# A nanobody against Nocardiopsis MoaD

The target is the molybdopterin synthase subunit MoaD from an unclassified Nocardiopsis, a small sulfur carrier in molybdenum cofactor synthesis. The site spans a face of its β-sheet, a short neighbouring helix and several loops, including one near the C-terminus.

Target sequence: MRVTVHLTSVLRVDAEGATHVPLEVEDGTELRGVLDALAARHPGLDRRIRDEQGALRRYVNVFVDQDECRSVGGLEAPVHDGSDVRLLPSVAGG

Starting nanobody: QVQLQESGGGLVQAGGSLRLSCAASGSIFDDDQMGWYRQAPGKQREFVAISYNGLSFYAGSVKGRFTISRDNAKNTVYLQMNSLEPEDTAVYYCNVVKGAGGYWGQGTQVTVSA

The predicted pose of the binder on its target:
């Protein structure tokens, strides 16, 4: 299935300037598998999104289509053919 | 460097409304992420709403009650808060993600009394 990951500006520096990353993943792949495929293409990007335990960083919001992923299973959130996955980080205030 | 100035906070009774504004010190385009976060006493800062590329995203706890909007000609993002509840009491922070950086305002206090 095809999934498109969308990157805001602060993430693009770790993805060679890409605004979108089209991915092909197996049918039934969940958000974790999409992020794993993204990390394989852009390893530096993954450090901005997940910690060393593979958990989403607290100030990174990931949307699968219109759903914030934590409301629909977190890293186990279902993903569909043609889904848009949006990575919308903030930087924690000091 | 982007500087942000929030305004519109205050004290309001439960069921009431407030409109927050946040002005940015530079040009803001549709693909610049603008949003609102909040921090209640003793809690960590949490996501409220984000505007990005003509789309709006909300935390589940505020969906249907809060509306984010923006006026790029004025470099400003707004948060319309309706049907306010005491649990909405927090300092509300504006956030902009632009270029290689993320920027924060100093916050505006919203207090919702029972």
């Amino acid at each position: 299935m095809r999934v498109t990951v969308h990157l805001t500006s602060v993430l693009r520096v770790d993805a060679e300037g890409a605004t979108h990353v089209p991915l092909e993943v197996e049918d039934g792949t969940e958000l974790r598998g999409v992020l794993d495929a993204l990390a394989a293409r852009h390893p530096g990007l993954d450090r901005r999104i997940r910690d060393e335990q593979g958990a989403l960083r607290r100030y990174v919001n990931v949307f699968v289509d219109q759903d914030e992923c934590r409301s629909v299973g977190g890293l186990e959130a279902p993903v569909h053919d043609g889904s848009d996955v949006r990575l919308l980080p903030s930087v924690a205030g000091g | 460097q982007v500087q942000l100035q929030e305004s519109g906070g205050g004290l309001v009774q439960a069921g009431g409304s407030l409109r927050l504004s946040c002005a940015a010190s530079g040009s803001i385009f549709d693909d610049d992420q603008m949003g609102w976060y909040r921090q209640a006493p003793g809690k960590q800062r949490e996501f409220v709403a984000i505007s990005y590329n003509g789309l709006s995203f909300y935390a589940g706890s505020v969906k249907g009650r809060f509306t984010i909007s923006r006026d790029n000609a004025k470099n400003t993002v707004y948060l319309q808060m309706n049907s306010l509840e005491p649990e909405d009491t927090a300092v509300y922070y504006c956030n902009v993600v632009k270029g290689a950086g993320g920027y924060w305002g100093q916050g505006t206090q919203v207090t919702v009394s029972a």

All structures and binding outcomes here are computed, and none has been measured. Residues are numbered sequentially along each chain, without an antibody numbering scheme.

The nanobody's CDR2 lies over the target's strands, around Phe63, Arg86 and Leu88. CDR1 reaches the helix at the target's Arg12, while CDR3 runs past its Val10 and Ser90. Each step mutates the baseline, meaning the best design so far, and is compared with it.

## The central strands and the Ser90 loop

Does Q33D/K98D sacrifice binding strength? Yes, a great deal of predicted strength is lost. In the baseline, Gln33 of CDR1 rests against the target's Thr8 and Leu88 and hydrogen-bonds to the backbone of Pro89, while Lys98 of CDR3 only grazes the target's Ser9.

The variant cannot be placed reliably on the target. Aspartate is shorter than glutamine and, when charged, cannot donate a side-chain hydrogen bond, so it seems ill suited to position 33. The charge reversal at 98 may also contribute.

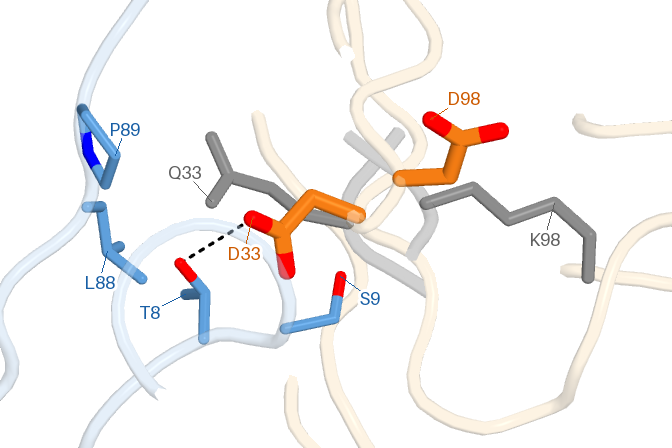
Q33D/K98D beside the target's Thr8, Ser9, Leu88 and Pro89, with old side chains gray, new ones orange and target residues blue. The close-ups each come from a single predicted structure, whose polar contacts are dashed; the text counts only contacts that most of the models share.

What should F57I/N95F do to target engagement? Engagement is probably much weaker. Phe57 of CDR2 covers the target's Phe63, Arg86 and Leu88, and Asn95 of CDR3 sits against the target's Ser90.

No dependable pose emerges. Isoleucine stays hydrophobic but lacks a ring's broad face, while phenylalanine brings bulk to a small polar contact. Either could be responsible.

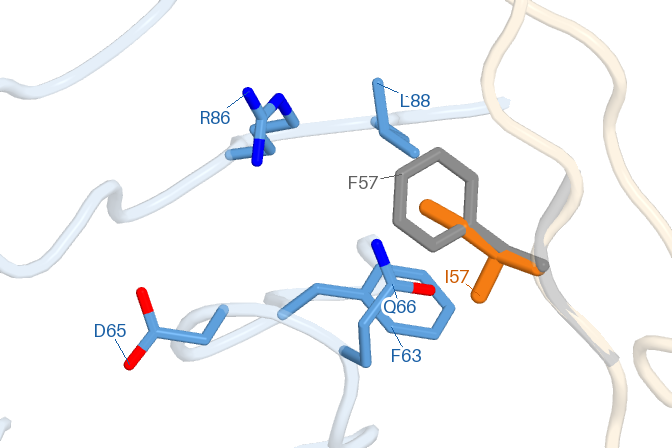
F57I, laid onto the baseline's pose, near the target's Phe63, Arg86 and Leu88.

Could D31S/N95S give the binder a tighter hold? No, the modelled hold is looser. Asp31 of CDR1 forms a salt bridge with the target's Arg12, whereas the neutral Ser31 finds no lasting partner. Ser95 gives up the packing on the target's Ser90 and merely brushes Val91.

Elsewhere, the binder's Lys63 gains a hydrogen bond to the target's Gln66 backbone, but its Gln33 leaves Leu88, and its Tyr52 and Gly99 lose bonds to the backbones of Leu7 and Val10. Shortened reach and lost charge may both matter.

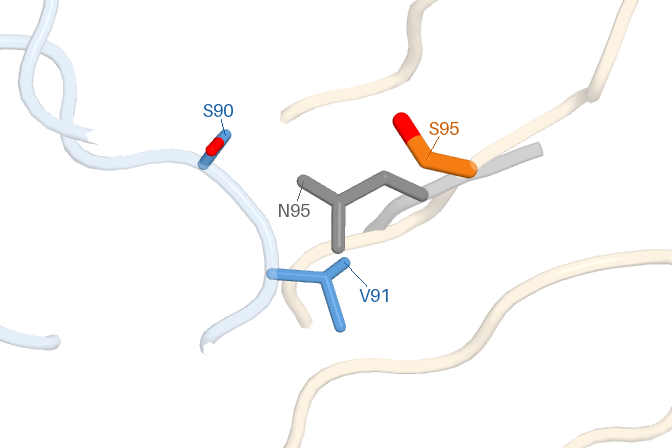
N95S next to the target's Ser90 and Val91.

Is the N95Q variant worth pursuing for binding? No, it is predicted to bind worse. Gln95 keeps the asparagine's packing against the target's Ser90 and even adds a hydrogen bond to the Val91 backbone.

These contacts do not explain the decline. Perhaps the longer amide fits the space less comfortably, and evidently an extra hydrogen bond is no guarantee of improvement.

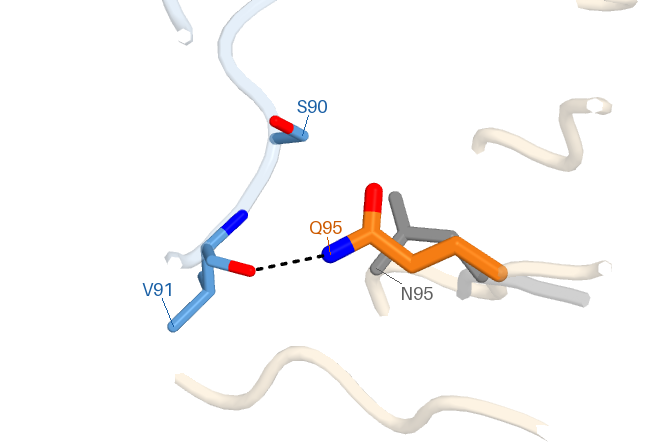
N95Q with the target's Ser90 and Val91.

Does F57I/K98S make this a better binder? No, the prediction is for a far worse one. The binder again loses the ring that covers the target's Phe63, Arg86 and Leu88, this time along with the lysine that skims Ser9, and its pose becomes uncertain.

Since Lys98 makes so little contact and both F57I variants fare badly, the ring is the likelier cause. That remains an inference, as neither mutation is tested alone. The starting design is still the baseline.

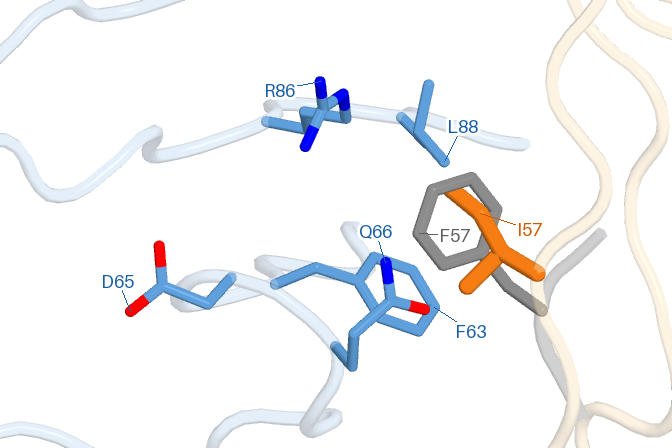
F57I among the target's Phe63, Asp65, Gln66, Arg86 and Leu88.

## CDR2 and the target's helix

Is binding strength sacrificed by I50Q/L55S? No, computed strength is roughly preserved. In CDR2, Ile50 packs against the target's Leu88 and Leu55 against Arg86. Their polar replacements do less: Gln50 lightly touches Leu88 and Ser90, and Ser55 makes no consistent contact.

The binder's Asp31 trades its Arg12 salt bridge for a backbone hydrogen bond to Ser9, and its Gln33 and Tyr52 lose contacts with Leu88 and the Leu7 backbone. Its framework residues Tyr37 and Arg45 now meet the target's Tyr59, which may compensate. With no net gain, the baseline stays.

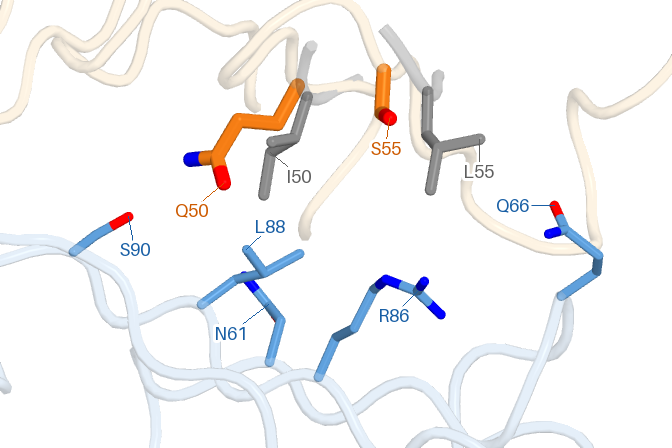
I50Q/L55S near the target's Arg86, Leu88 and Ser90.

Predict the consequence of Y52F/A100L for target engagement. Engagement is probably stronger. Tyr52 of CDR2 packs on the target's Thr8 and Leu88 and hydrogen-bonds to Arg12 and the Leu7 backbone. Phe52 keeps the packing without those bonds. In CDR3, Ala100 scarcely reaches the target's Val10, while Leu100 settles against Val13 on the helix.

The new hydrophobic contact is a plausible source of the gain, although the two mutations are not separated. The tyrosine hydroxyl is dispensable in this combination, and both changes enter the baseline.

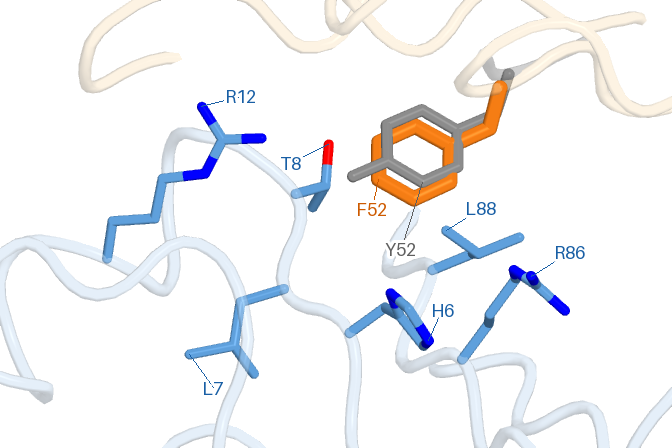
Y52F with the target's Leu7, Thr8, Arg12 and Leu88.

## CDR3 and the C-terminal loop

Could G102A tighten the hold on the target? Yes, a tighter hold is predicted. Gly102 of CDR3 has only a faint contact with the target's Gly93, whereas Ala102 packs against Val91 and Ala92. The binder's Tyr37 also gains a hydrogen bond to the target's Asn61, and its Ile50 packs against that same residue.

A methyl group suits these small nonpolar neighbours and may steady the CDR3 backbone. The gain belongs to this single mutation, which joins the baseline.

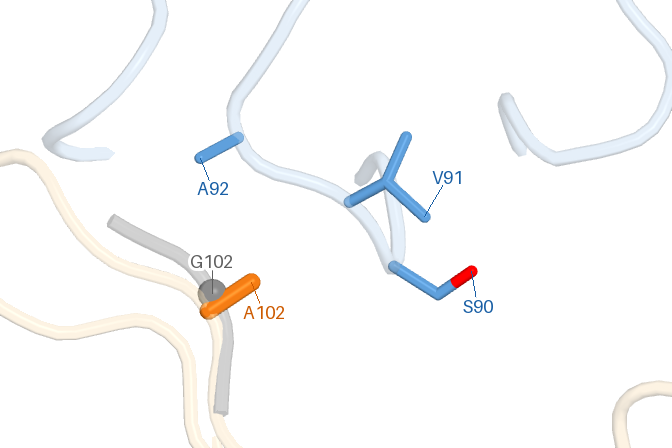
G102A beside the target's Ser90, Val91 and Ala92.

Is G101D worth pursuing for binding? No, its expected binding is far worse. The binder's Gly101 lies just within reach of the target's Val10 and Ala92, and with aspartate there, no trustworthy pose is found.

A carboxylate would have no charged partner in these two nonpolar residues. The loop may also need a backbone shape that glycine adopts easily. A residue with little contact can therefore still be hard to replace.

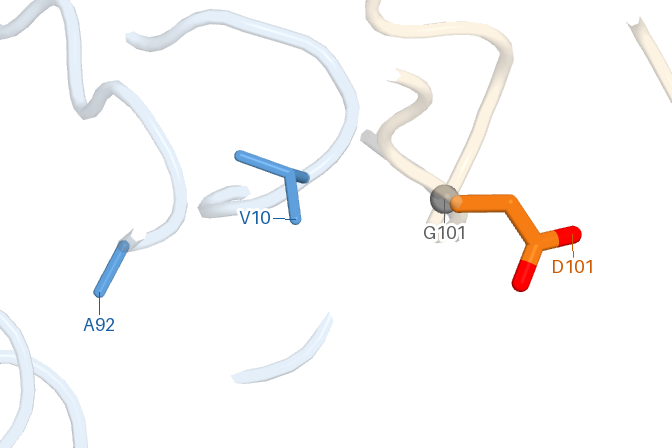
G101D near the target's Val10 and Ala92.

Does N95T make the nanobody a better binder? No, a much worse one by prediction. In the present baseline, Asn95 both packs against the target's Ser90 and hydrogen-bonds to its backbone. The threonine variant has no convincing placement.

Threonine is polar too, but it branches close to the backbone and lacks the amide. Together with the glutamine result, this suggests that the position needs asparagine's particular length and shape.

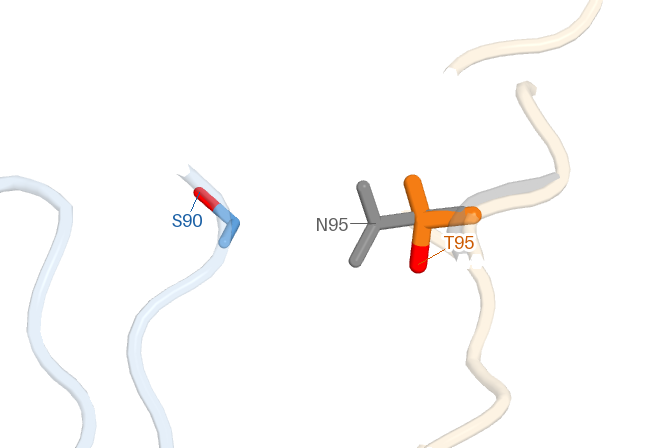
N95T, superimposed on the baseline's pose, beside the target's Ser90.

## Around Arg12 and Leu88

Does D31Q/G101A cost binding strength? Yes, the computed cost is large. Glutamine removes the charge with which the binder's Asp31 pairs with the target's Arg12, and alanine adds a methyl group where Gly101 passes Val10 and Ala92.

The pose is too uncertain to give new contacts. A lost salt bridge and a constrained loop are both reasonable explanations, and this step cannot distinguish them.

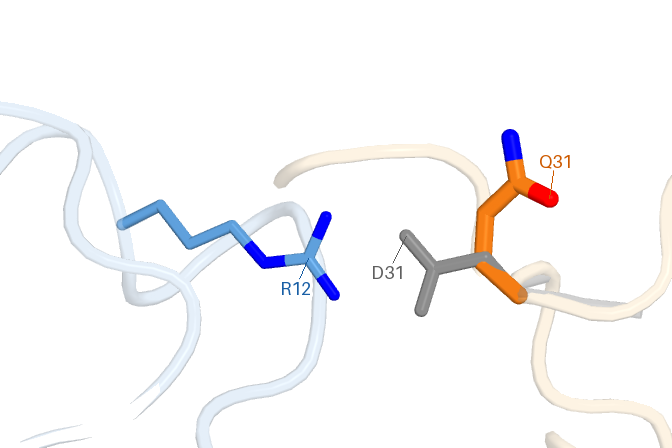
D31Q, overlaid on the baseline's pose, with the target's Arg12.

How is F52A/N95D likely to affect target engagement? It probably weakens it greatly. Alanine removes the binder's ring from the target's Thr8 and Leu88. Aspartate keeps the shape of Asn95 but replaces its hydrogen-bond donor with a negative charge beside the target's Ser90 backbone.

No reliable complex results. An unfilled space at 52 and a mismatched polar group at 95 could each account for that.

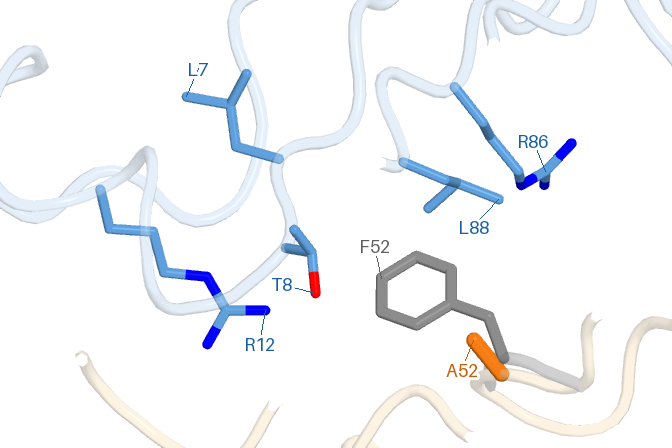
F52A, placed on the baseline's pose, near the target's Leu7, Thr8 and Leu88.

Could D31E/Y58F give a tighter hold? No, the predicted hold is far looser. The binder's Glu31 keeps the negative charge but loses the salt bridge to the target's Arg12 and has no stable contact. In CDR2, Tyr58 has no regular partner, and Phe58 only brushes the target's Phe63 and Glu68.

The binder's Tyr37 gains contacts with Tyr59 and Ser90, and its Lys63 bonds to the Gln66 backbone. However, its Gln33 loses a hydrogen bond to Thr8, Ile50 leaves Asn61, and Asn95 stops packing on Ser90. Charge alone seems insufficient to keep the salt bridge, though Y58F may share the blame.

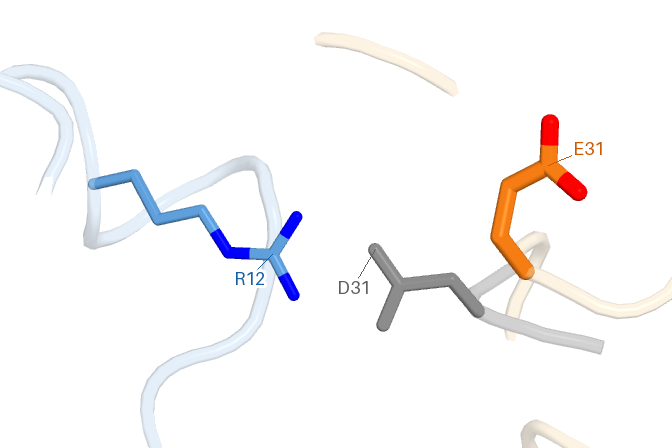
D31E and the target's Arg12.

Is the F52W/L55N variant worth pursuing for binding? Yes, it is predicted to bind better. Where the binder's Phe52 covers the target's Thr8 and Leu88, Trp52 extends over His6, Leu7 and Arg86 as well. Leu55 by now only skims the target's Arg86, and Asn55 lightly touches Arg86 and Gln66. The binder's Ile50 loses its packing on Asn61.

The larger ring spreading across the strands is the likelier contributor, though asparagine may suit its polar neighbours. Both mutations are carried into the baseline.

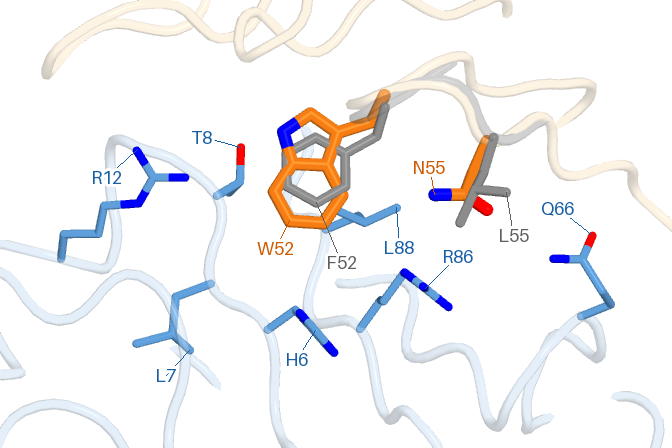
F52W/L55N with the target's His6, Leu7, Thr8, Gln66, Arg86 and Leu88.

## The margins of CDR2 and CDR3

Does N55L/G101Q make this a better binder? No, it is modelled as a worse one. Leu55 packs against the target's Arg86 more fully than Asn55 does, while Gln101 keeps the glycine's faint contact with Ala92 but loses Val10.

The binder's Val97 gains packing on Ser90, yet its Gln33 and Trp104 lose hydrogen bonds to Thr8 and the Ser90 backbone, and its Phe57 leaves Gln66. A side chain at 101 may be shifting the interface, although the leucine cannot be ruled out.

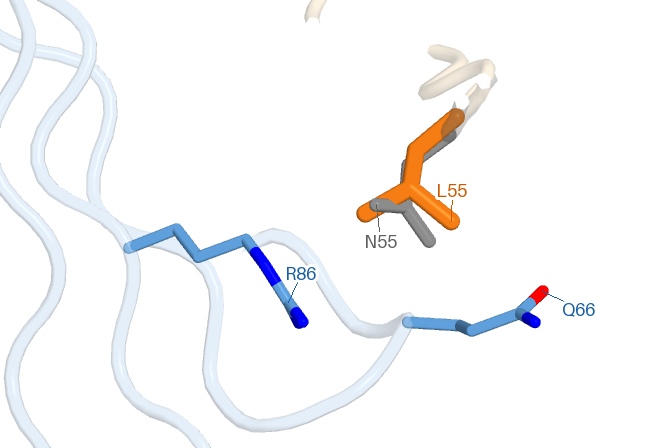
N55L beside the target's Gln66 and Arg86.

Does V97I/G101K sacrifice binding strength? Yes, predicted strength falls. In CDR3, Ile97 keeps the valine's packing on the target's Val10 and adds Ser90. Lys101 loses the glycine's light touch on Val10 and only grazes Ala92. The binder's Lys63 gains a bond to the Gln66 backbone.

The same Gln33, Phe57 and Trp104 contacts disappear as in the previous step. Both variants replace Gly101, which points to that position as the common cause without proving it.

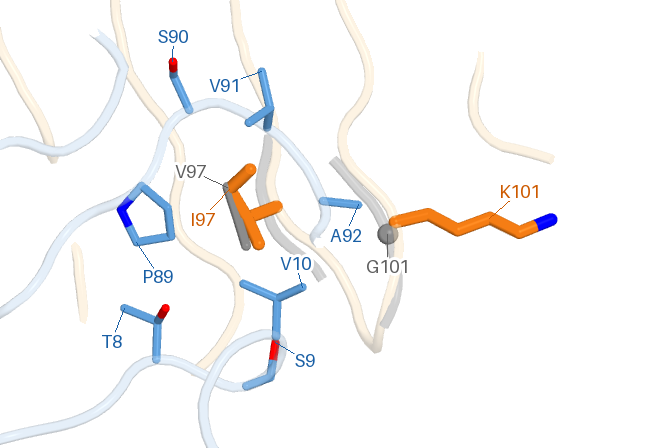
V97I/G101K near the target's Val10, Ser90 and Ala92.

## What this target wants from a binder

The best design overall carries Y52W/L55N/A100L/G102A. It is predicted to bind far better than the starting nanobody, with a confidently modelled interface.

Final sequence: QVQLQESGGGLVQAGGSLRLSCAASGSIFDDDQMGWYRQAPGKQREFVAISWNGNSFYAGSVKGRFTISRDNAKNTVYLQMNSLEPEDTAVYYCNVVKGLGAYWGQGTQVTVSA

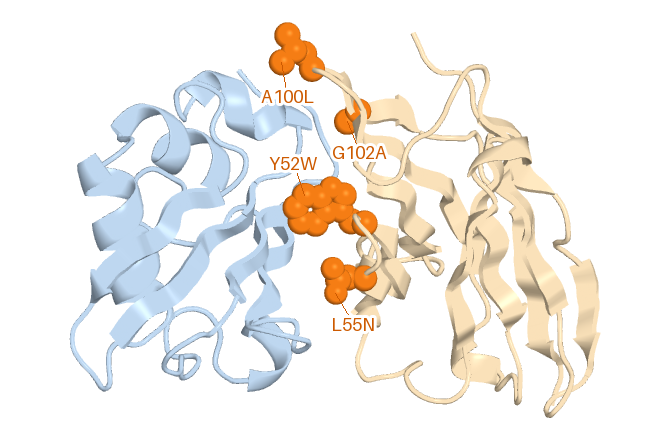
The final complex, with the target pale blue, the binder pale orange and side chains that differ from the start as orange spheres.

The predictions favor broad aromatic cover over the target's strands. The binder's Trp52 spans His6 to Thr8, Arg86 and Leu88, and its Phe57 covers Phe63, Gln66, Arg86 and Leu88. In CDR3 they favor nonpolar groups sized to their neighbours: Val97 against the target's Val10, Leu100 against Val13, and Ala102 against Val91 and Ala92.

The preferred polar residues appear to depend on exact reach. These are the binder's Asp31 for the target's Arg12, Gln33 for Thr8 and the Pro89 backbone, and Asn95 for Ser90. Framework residues complete the modelled interface, with Tyr37 and Trp104 on the target's Ser90, Gln44 on Arg58, Phe47 on Asn61, Phe63 and Glu68, and Lys63 paired with Asp67. Binder positions 50 and 55 seem more tolerant of polar replacements.

The predictions argue against removing the rings at 52 and 57 or changing Asp31 or Gln33, although that evidence comes from paired mutations. They argue most directly against replacing Asn95 or Gly101, where single mutations lower predicted binding and every variant tried falls below its baseline.